A lone phenylalanine stands out among the alanines, leucines and polar residues of a largely helical site on the target, a bacterial winged helix DNA-binding domain-containing protein. The binder is a 64-residue minibinder. All structures and binding effects here are computed, not measured.

Target sequence: MGTGAVVSHPRHRLDARIHTPVRFSLMAALAATGEAEFKVLRETLEVSESLLSQHVRVLDEAGYVHVRKGYVGKRPRTWLSLTRAGTDAFEEHCEALRVISTTPVGALNEPASEPQGPVPASCDSA

Starting binder: SLRRRKRRLKRHIRLLREYIRYAKKIGDEDLIEGFRLGLKFVKAQYRKVKAALRAIGQDDDDDN

Computed backbone of the complex, before any changes:
Amino acid sequence: MGTGAVVSHPRHRLDARIHTPVRFSLMAALAATGEAEFKVLRETLEVSESLLSQHVRVLDEAGYVHVRKGYVGKRPRTWLSLTRAGTDAFEEHCEALRVISTTPVGALNEPASEPQGPVPASCDSA
Amino acid sequence: SLRRRKRRLKRHIRLLREYIRYAKKIGDEDLIEGFRLGLKFVKAQYRKVKAALRAIGQDDDDDN
Repeated sequence: MGTGAVVSHPRHRLDARIHTPVRFSLMAALAATGEAEFKVLRETLEVSESLLSQHVRVLDEAGYVHVRKGYVGKRPRTWLSLTRAGTDAFEEHCEALRVISTTPVGALNEPASEPQGPVPASCDSA
Repeated sequence: SLRRRKRRLKRHIRLLREYIRYAKKIGDEDLIEGFRLGLKFVKAQYRKVKAALRAIGQDDDDDN
């Protein structure tokens, strides 16, 4: 929306358009599978058609998902996938979550000098 | 290939499990629900790929 701050706290890296249960689930599913049909997502995520459409609209308006329309026979079908911007935003969101989730209480300024175990890969595929 | 897809899905399952741990650590129930829903979807896809590999005799046991 506006031109962003130059330096931001990790919590400011969280994306409100992603940071909800259904929208995060949707982004994670698309990142893992590449593309998914709307009906399959609705059934698997256990959400109503109208609720899923609302969440898809939010992500589409943000430029994070690509909506592909096609046909199976003469019936219209809809597929969803992440755009490049959506993939990048999801990776940034997951990275911010990882930093916030691994910061001990009262040690937010601790440098990254201590050896850590294997960091989980980003939400992007290896 | 189906083997590459199975490996990718398995990696995403492990990532989602770690994120559920993170969400529990910070006590955010909305995040926990979101990660669990995503995990359910990816597990369903993983099972389909695993079944397809088993049907053609190529299901390795590295994920059991």

Every edit is to the binder. Each mutant is made from, and compared with, the best design so far, called the reference. The first reference is the starting binder, which has no reliable predicted position on the target.

## Mutant 1

Gln45 to Met, in the binder's second helix, is predicted to impair recognition of the target. True?

Result: Not true; predicted recognition stays about steady, and the edit is dropped. Met45 rests against target Thr33, but this contact brings no clear advantage.

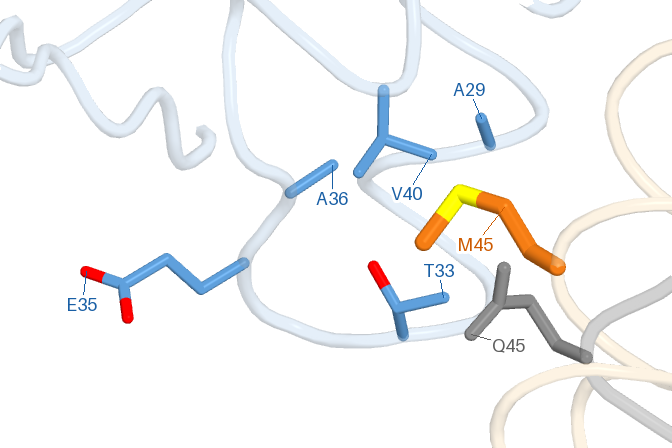
Gln45 to Met near target Ala29, Thr33 and Val40, with the old side chain gray, the new one orange and target residues blue. Here and below, any dashes link polar atoms that lie close in one sampled model; the text counts only contacts that most of the models share.

## Mutant 2

Does Leu31 to Glu, in the second helix, reduce the binder's predicted hold?

Result: Yes, the modelled hold is reduced, and Leu31 stays. A negative charge replaces a hydrophobic side chain, but neither design docks reliably enough for contacts to explain the loss.

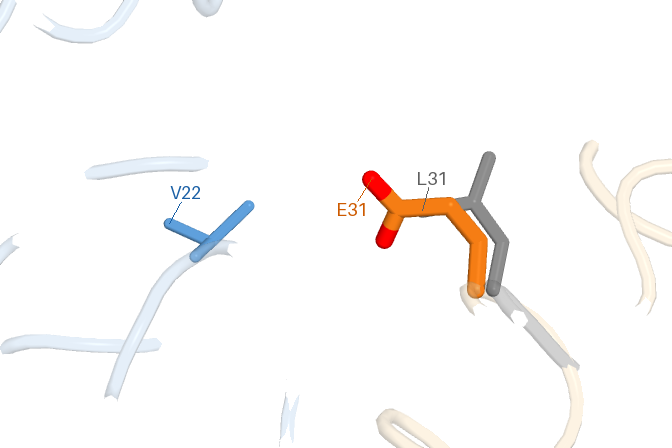
Leu31 to Glu near target Val22, with the old binder laid onto the new pose.

## Mutant 3

Do Arg17 to Lys, in the first helix, and Gln45 to Met together weaken or strengthen predicted binding?

Result: Neither; it is about steady, and the reference stands. Position 17 keeps its positive charge, and with no dependable placement there are no contacts to interpret.

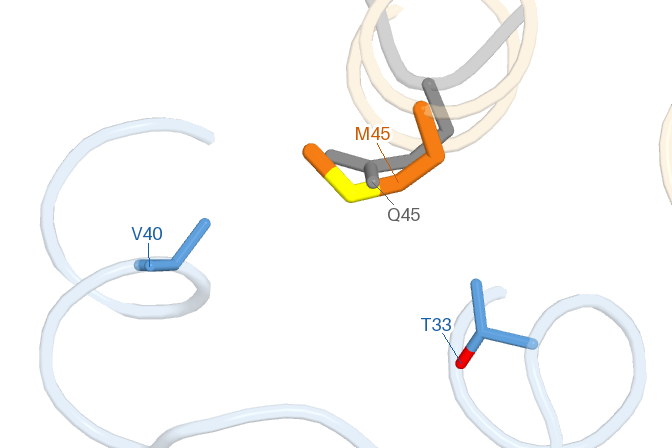
Gln45 to Met near target Thr33 and Val40.

## Mutant 4

Tyr19 to Phe, in the first helix, with Phe41 to Met, in the second, is expected to impair recognition. True?

Result: True, predicted recognition is impaired, and neither edit is kept. One removes a hydroxyl and the other an aromatic ring, but docking remains uncertain and their effects cannot be separated.

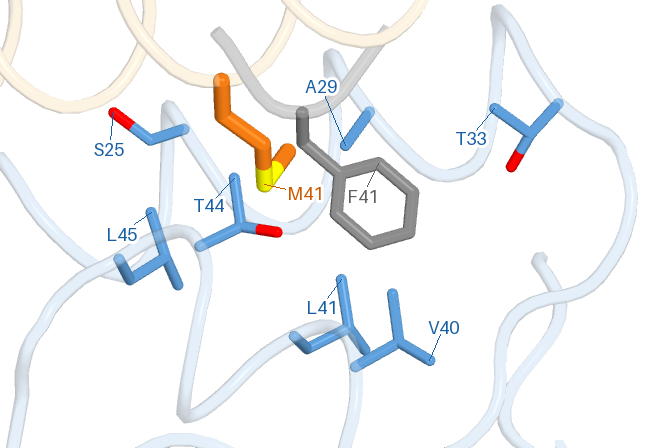
Phe41 to Met among target Ala29, Val40, Leu41 and Thr44.

## Mutant 5

Does Phe35 to Gly, in the second helix, loosen the modelled hold?

Result: No, the predicted hold becomes far firmer, and this mutant becomes the reference. The binder now takes a defined position, with Gly35 just grazing target Phe24. Glycine usually destabilizes helices, but here removing the bulky ring probably makes room for the target's own ring and lets the surrounding surfaces meet.

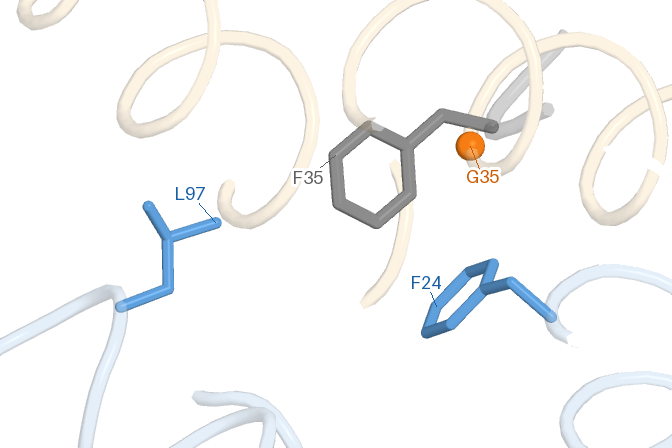
Phe35 to Gly near target Phe24 and Leu97.

## Mutant 6

Do Tyr19 to His and Asp30 to Leu, early in the second helix, weaken or strengthen predicted binding?

Result: They weaken it greatly, and both are dropped. Tyr19 lies against target Phe24, His93, Cys94, Leu97 and Cys123 and hydrogen-bonds to that histidine. The smaller His19 retains only target Phe24 and Leu97, while position 30 touches target Pro21 either way. The lost tyrosine contacts are the likelier cause, though neither edit is tested alone.

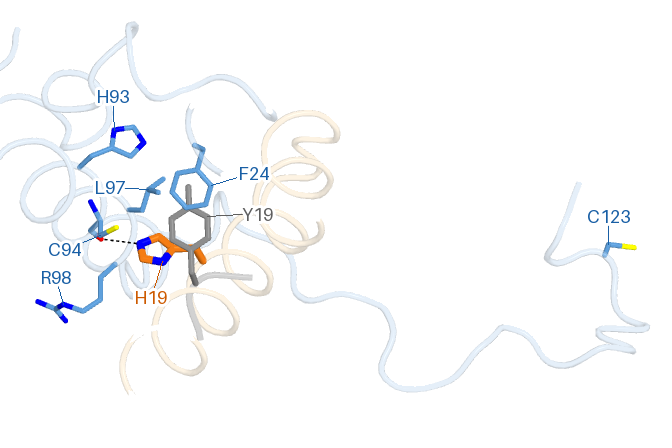
Tyr19 to His among target Phe24, His93, Cys94, Leu97 and Cys123.

## Mutant 7

Arg21 to Gln, in the first helix, with Glu33 to Trp, in the second, is predicted to impair recognition. True?

Result: True, predicted recognition is severely impaired, and the reference stands. Arg21 has no consistent target contact and Glu33 leans on target Pro21, while the mutant cannot be placed reliably. The contacts do not reveal which edit is responsible.

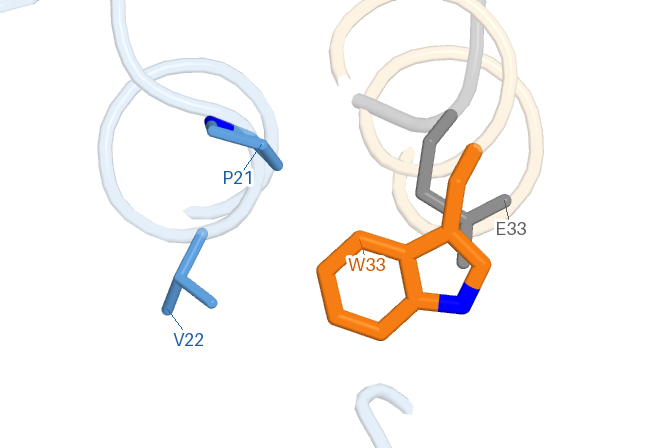
Glu33 to Trp beside target Pro21 and Val22.

## Mutant 8

Do Glu18 to Ile, in the first helix, and Leu37 to Tyr, in the second, reduce the computed hold?

Result: Yes, the computed hold falls sharply, and neither is kept. In the reference, Glu18 has no steady target partner and Leu37 sits against target Pro21. The mutant loses its defined position, perhaps because tyrosine is too bulky there, although either edit could contribute.

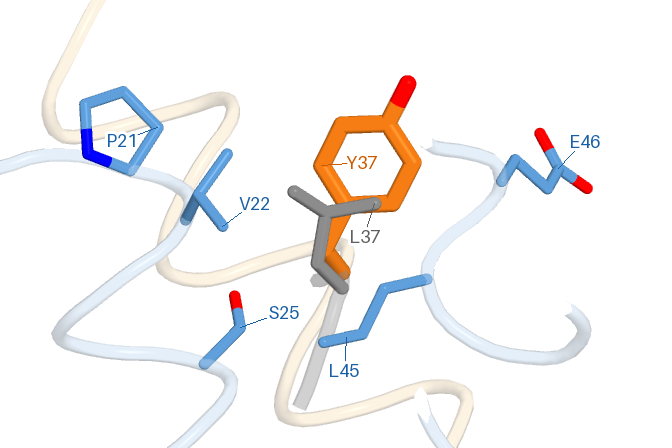
Leu37 to Tyr near target Pro21, Val22 and Ser25.

## Mutant 9

Does Phe41 to Tyr weaken or strengthen predicted binding?

Result: It weakens it greatly, so Phe41 stays. Its ring nestles among target Ala29, Val40, Leu41 and Thr44, whereas the mutant has no reliable docking. The only addition is a hydroxyl, which probably lacks room or a hydrogen-bond partner in this mostly nonpolar pocket.

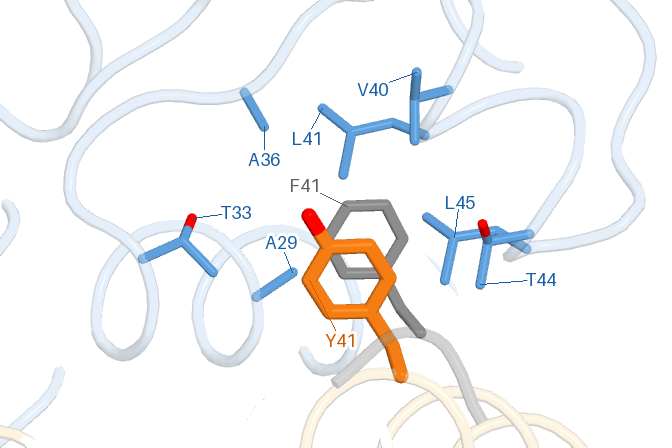
Phe41 to Tyr among target Ala29, Val40, Leu41, Thr44 and Leu45.

## Mutant 10

Gly35 to Leu is expected to impair recognition. True?

Result: True, predicted recognition is much poorer, and Gly35 stays. Leucine presses against target Phe24, which glycine only brushes, and the backbones of binder Gly34 and Gly38 gain hydrogen bonds to target Ser25. However, binder Leu16 loses contact with target Ala28, and binder Leu37 with target Pro21. As with phenylalanine, bulk here seems to disturb the wider fit.

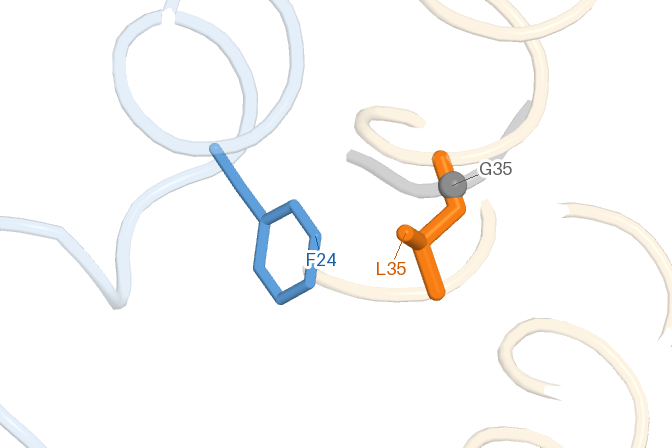
Gly35 to Leu beside target Phe24.

## Mutant 11

Do Arg8 to Phe, in the first helix, and Lys40 to Tyr, in the second, loosen the predicted hold?

Result: Yes, the predicted hold is far looser, and both are dropped. Arg8 hydrogen-bonds to the backbone of target Ala31 and Ala32, and Lys40 forms a salt bridge with target Glu46. The aromatic replacements cannot reproduce these interactions, and either loss might explain why docking becomes uncertain.

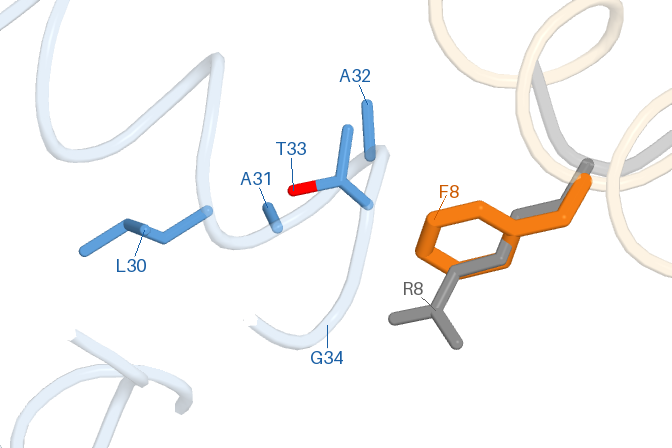
Arg8 to Phe near target Ala31 and Ala32, with the mutant laid onto the reference pose.

## Mutant 12

Does Lys40 to Asp weaken or strengthen modelled binding?

Result: It weakens it greatly, and Lys40 stays. A short, negative side chain replaces the salt-bridge partner of target Glu46, and the binder no longer settles into place. Losing that attraction, possibly with added repulsion, is the likely reason.

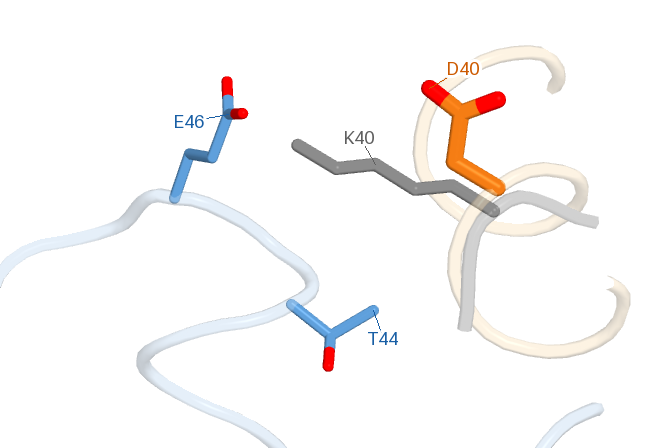
Lys40 to Asp near target Thr44 and Glu46.

## Mutant 13

Leu37 to Ser is predicted to impair recognition. True?

Result: True, predicted recognition suffers heavily, and Leu37 stays. Leucine packs against target Pro21, while the mutant has no trustworthy placement. Small, polar serine probably cannot cover the proline ring. Together with the tyrosine mutant, this suggests a need for a medium-sized hydrophobic side chain.

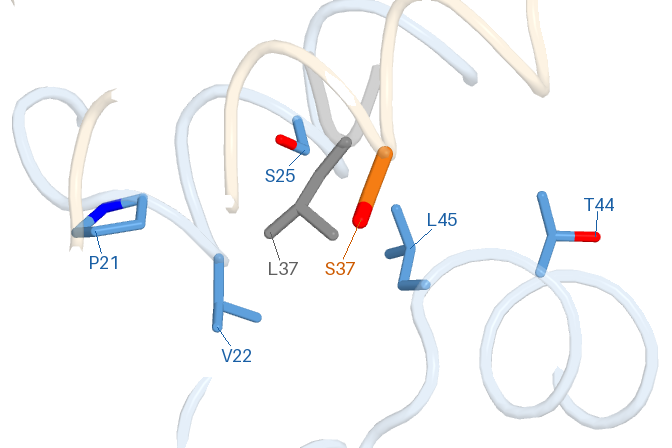
Leu37 to Ser near target Pro21, Val22 and Ser25.

## Mutant 14

Do Arg21 to Val and Leu31 to Lys reduce the expected hold?

Result: Yes, the expected hold drops steeply, and neither is kept. Arg21 has no steady contact to lose, but Leu31 lies against target His19 and Leu97, and the mutant docks unreliably. A charge at position 31 may be unwelcome, as the earlier glutamate also suggests, though valine could also destabilize the first helix.

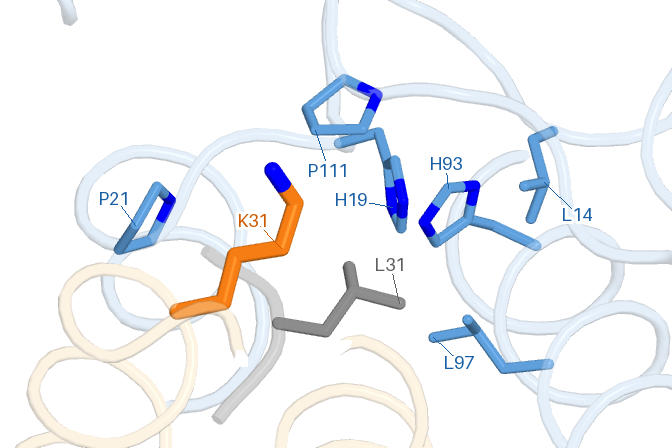
Leu31 to Lys near target His19, Pro21 and Leu97.

## Mutant 15

Do Tyr22 to Gln, in the first helix, and Ala44 to Val, in the second, weaken or strengthen predicted binding?

Result: They strengthen it, and both join Gly35 in the new reference. Gln22 keeps the tyrosine's contacts with target Leu97, Arg98 and Ser101. Binder Val44 packs against target Thr44, which alanine scarcely reaches. Fuller packing may explain the gain, but neither edit is isolated.

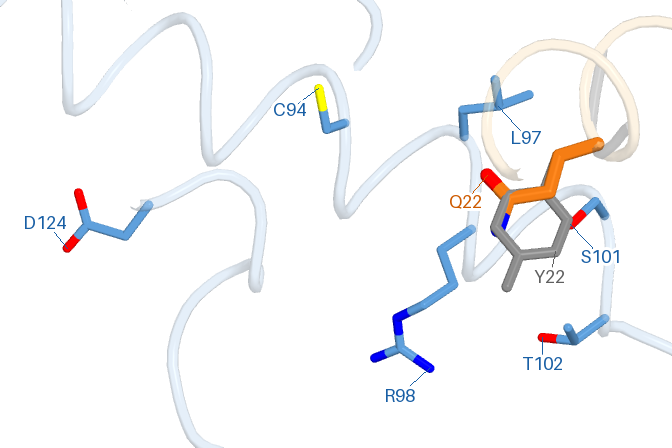
Tyr22 to Gln beside target Leu97, Arg98 and Ser101.

## Mutant 16

Leu9 to Lys with His12 to Ile, both in the first helix, is expected to impair recognition. True?

Result: Not true; predicted recognition stays about level, and the reference stands. Position 9 still touches target Ala32, and position 12 target Ala31 and Ala32. Binder Arg8 loses its hydrogen bond to the backbone of target Ala32, with no evident net cost.

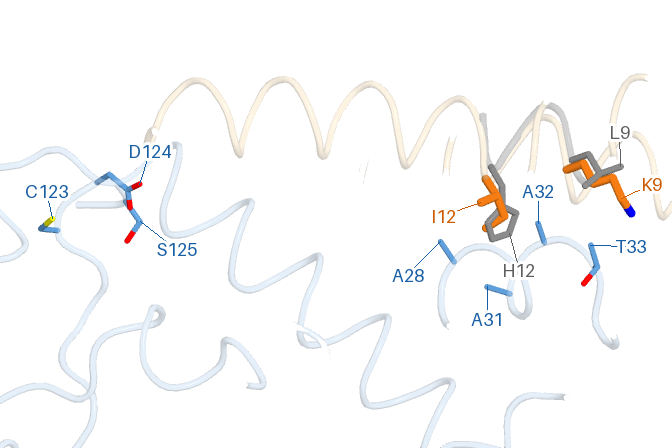
His12 to Ile and Leu9 to Lys near target Ala28, Ala31 and Ala32.

## Mutant 17

Does Glu33 to Phe reduce the modelled hold?

Result: No, the modelled hold is essentially unaffected, and Glu33 stays. Both side chains lean on target Pro21, so this contact seems neither to need a charge nor to gain from a ring.

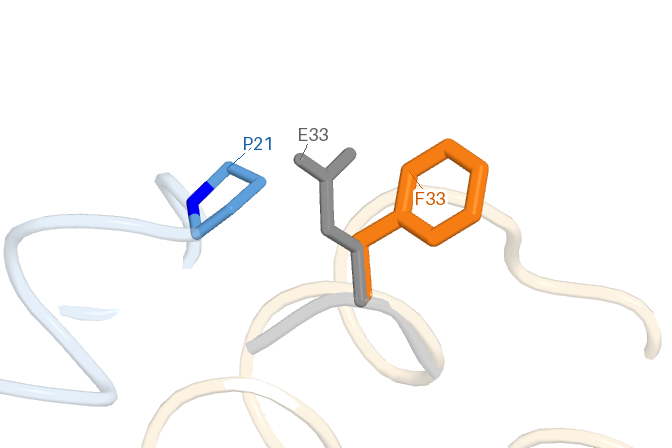
Glu33 to Phe beside target Pro21.

## What the target wants

The best design is mutant 15, which carries Phe35 to Gly, Tyr22 to Gln and Ala44 to Val. It is predicted to bind far better than the starting binder, with a confidently modelled interface.

Final binder: SLRRRKRRLKRHIRLLREYIRQAKKIGDEDLIEGGRLGLKFVKVQYRKVKAALRAIGQDDDDDN

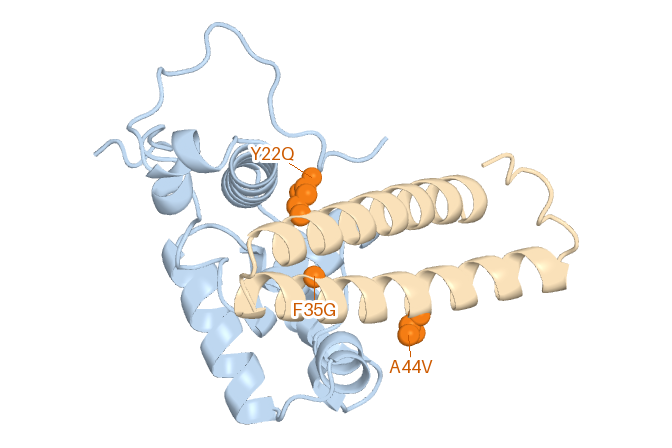
The final complex, with the target pale blue, the binder pale orange and side chains that differ from the start as orange spheres.

The clearest lessons come from single edits in the binder's second helix. The predictions favor glycine at position 35, opposite target Phe24, and leucine at 37, against target Pro21. They also favor a positive lysine at 40, paired with target Glu46, and phenylalanine at 41, in the mostly nonpolar pocket.

Paired edits give less certain support to the hydrogen-bonding side chains of binder Arg8 and Tyr19, to hydrophobic Leu31, and to Gln22 combined with Val44. Binder positions 9, 12 and 33 appear to tolerate some change.

The predictions argue against bulk at binder position 35, a small polar residue at 37, a negative charge at 40, a hydroxyl on the ring at 41 and, more tentatively, either charge at 31.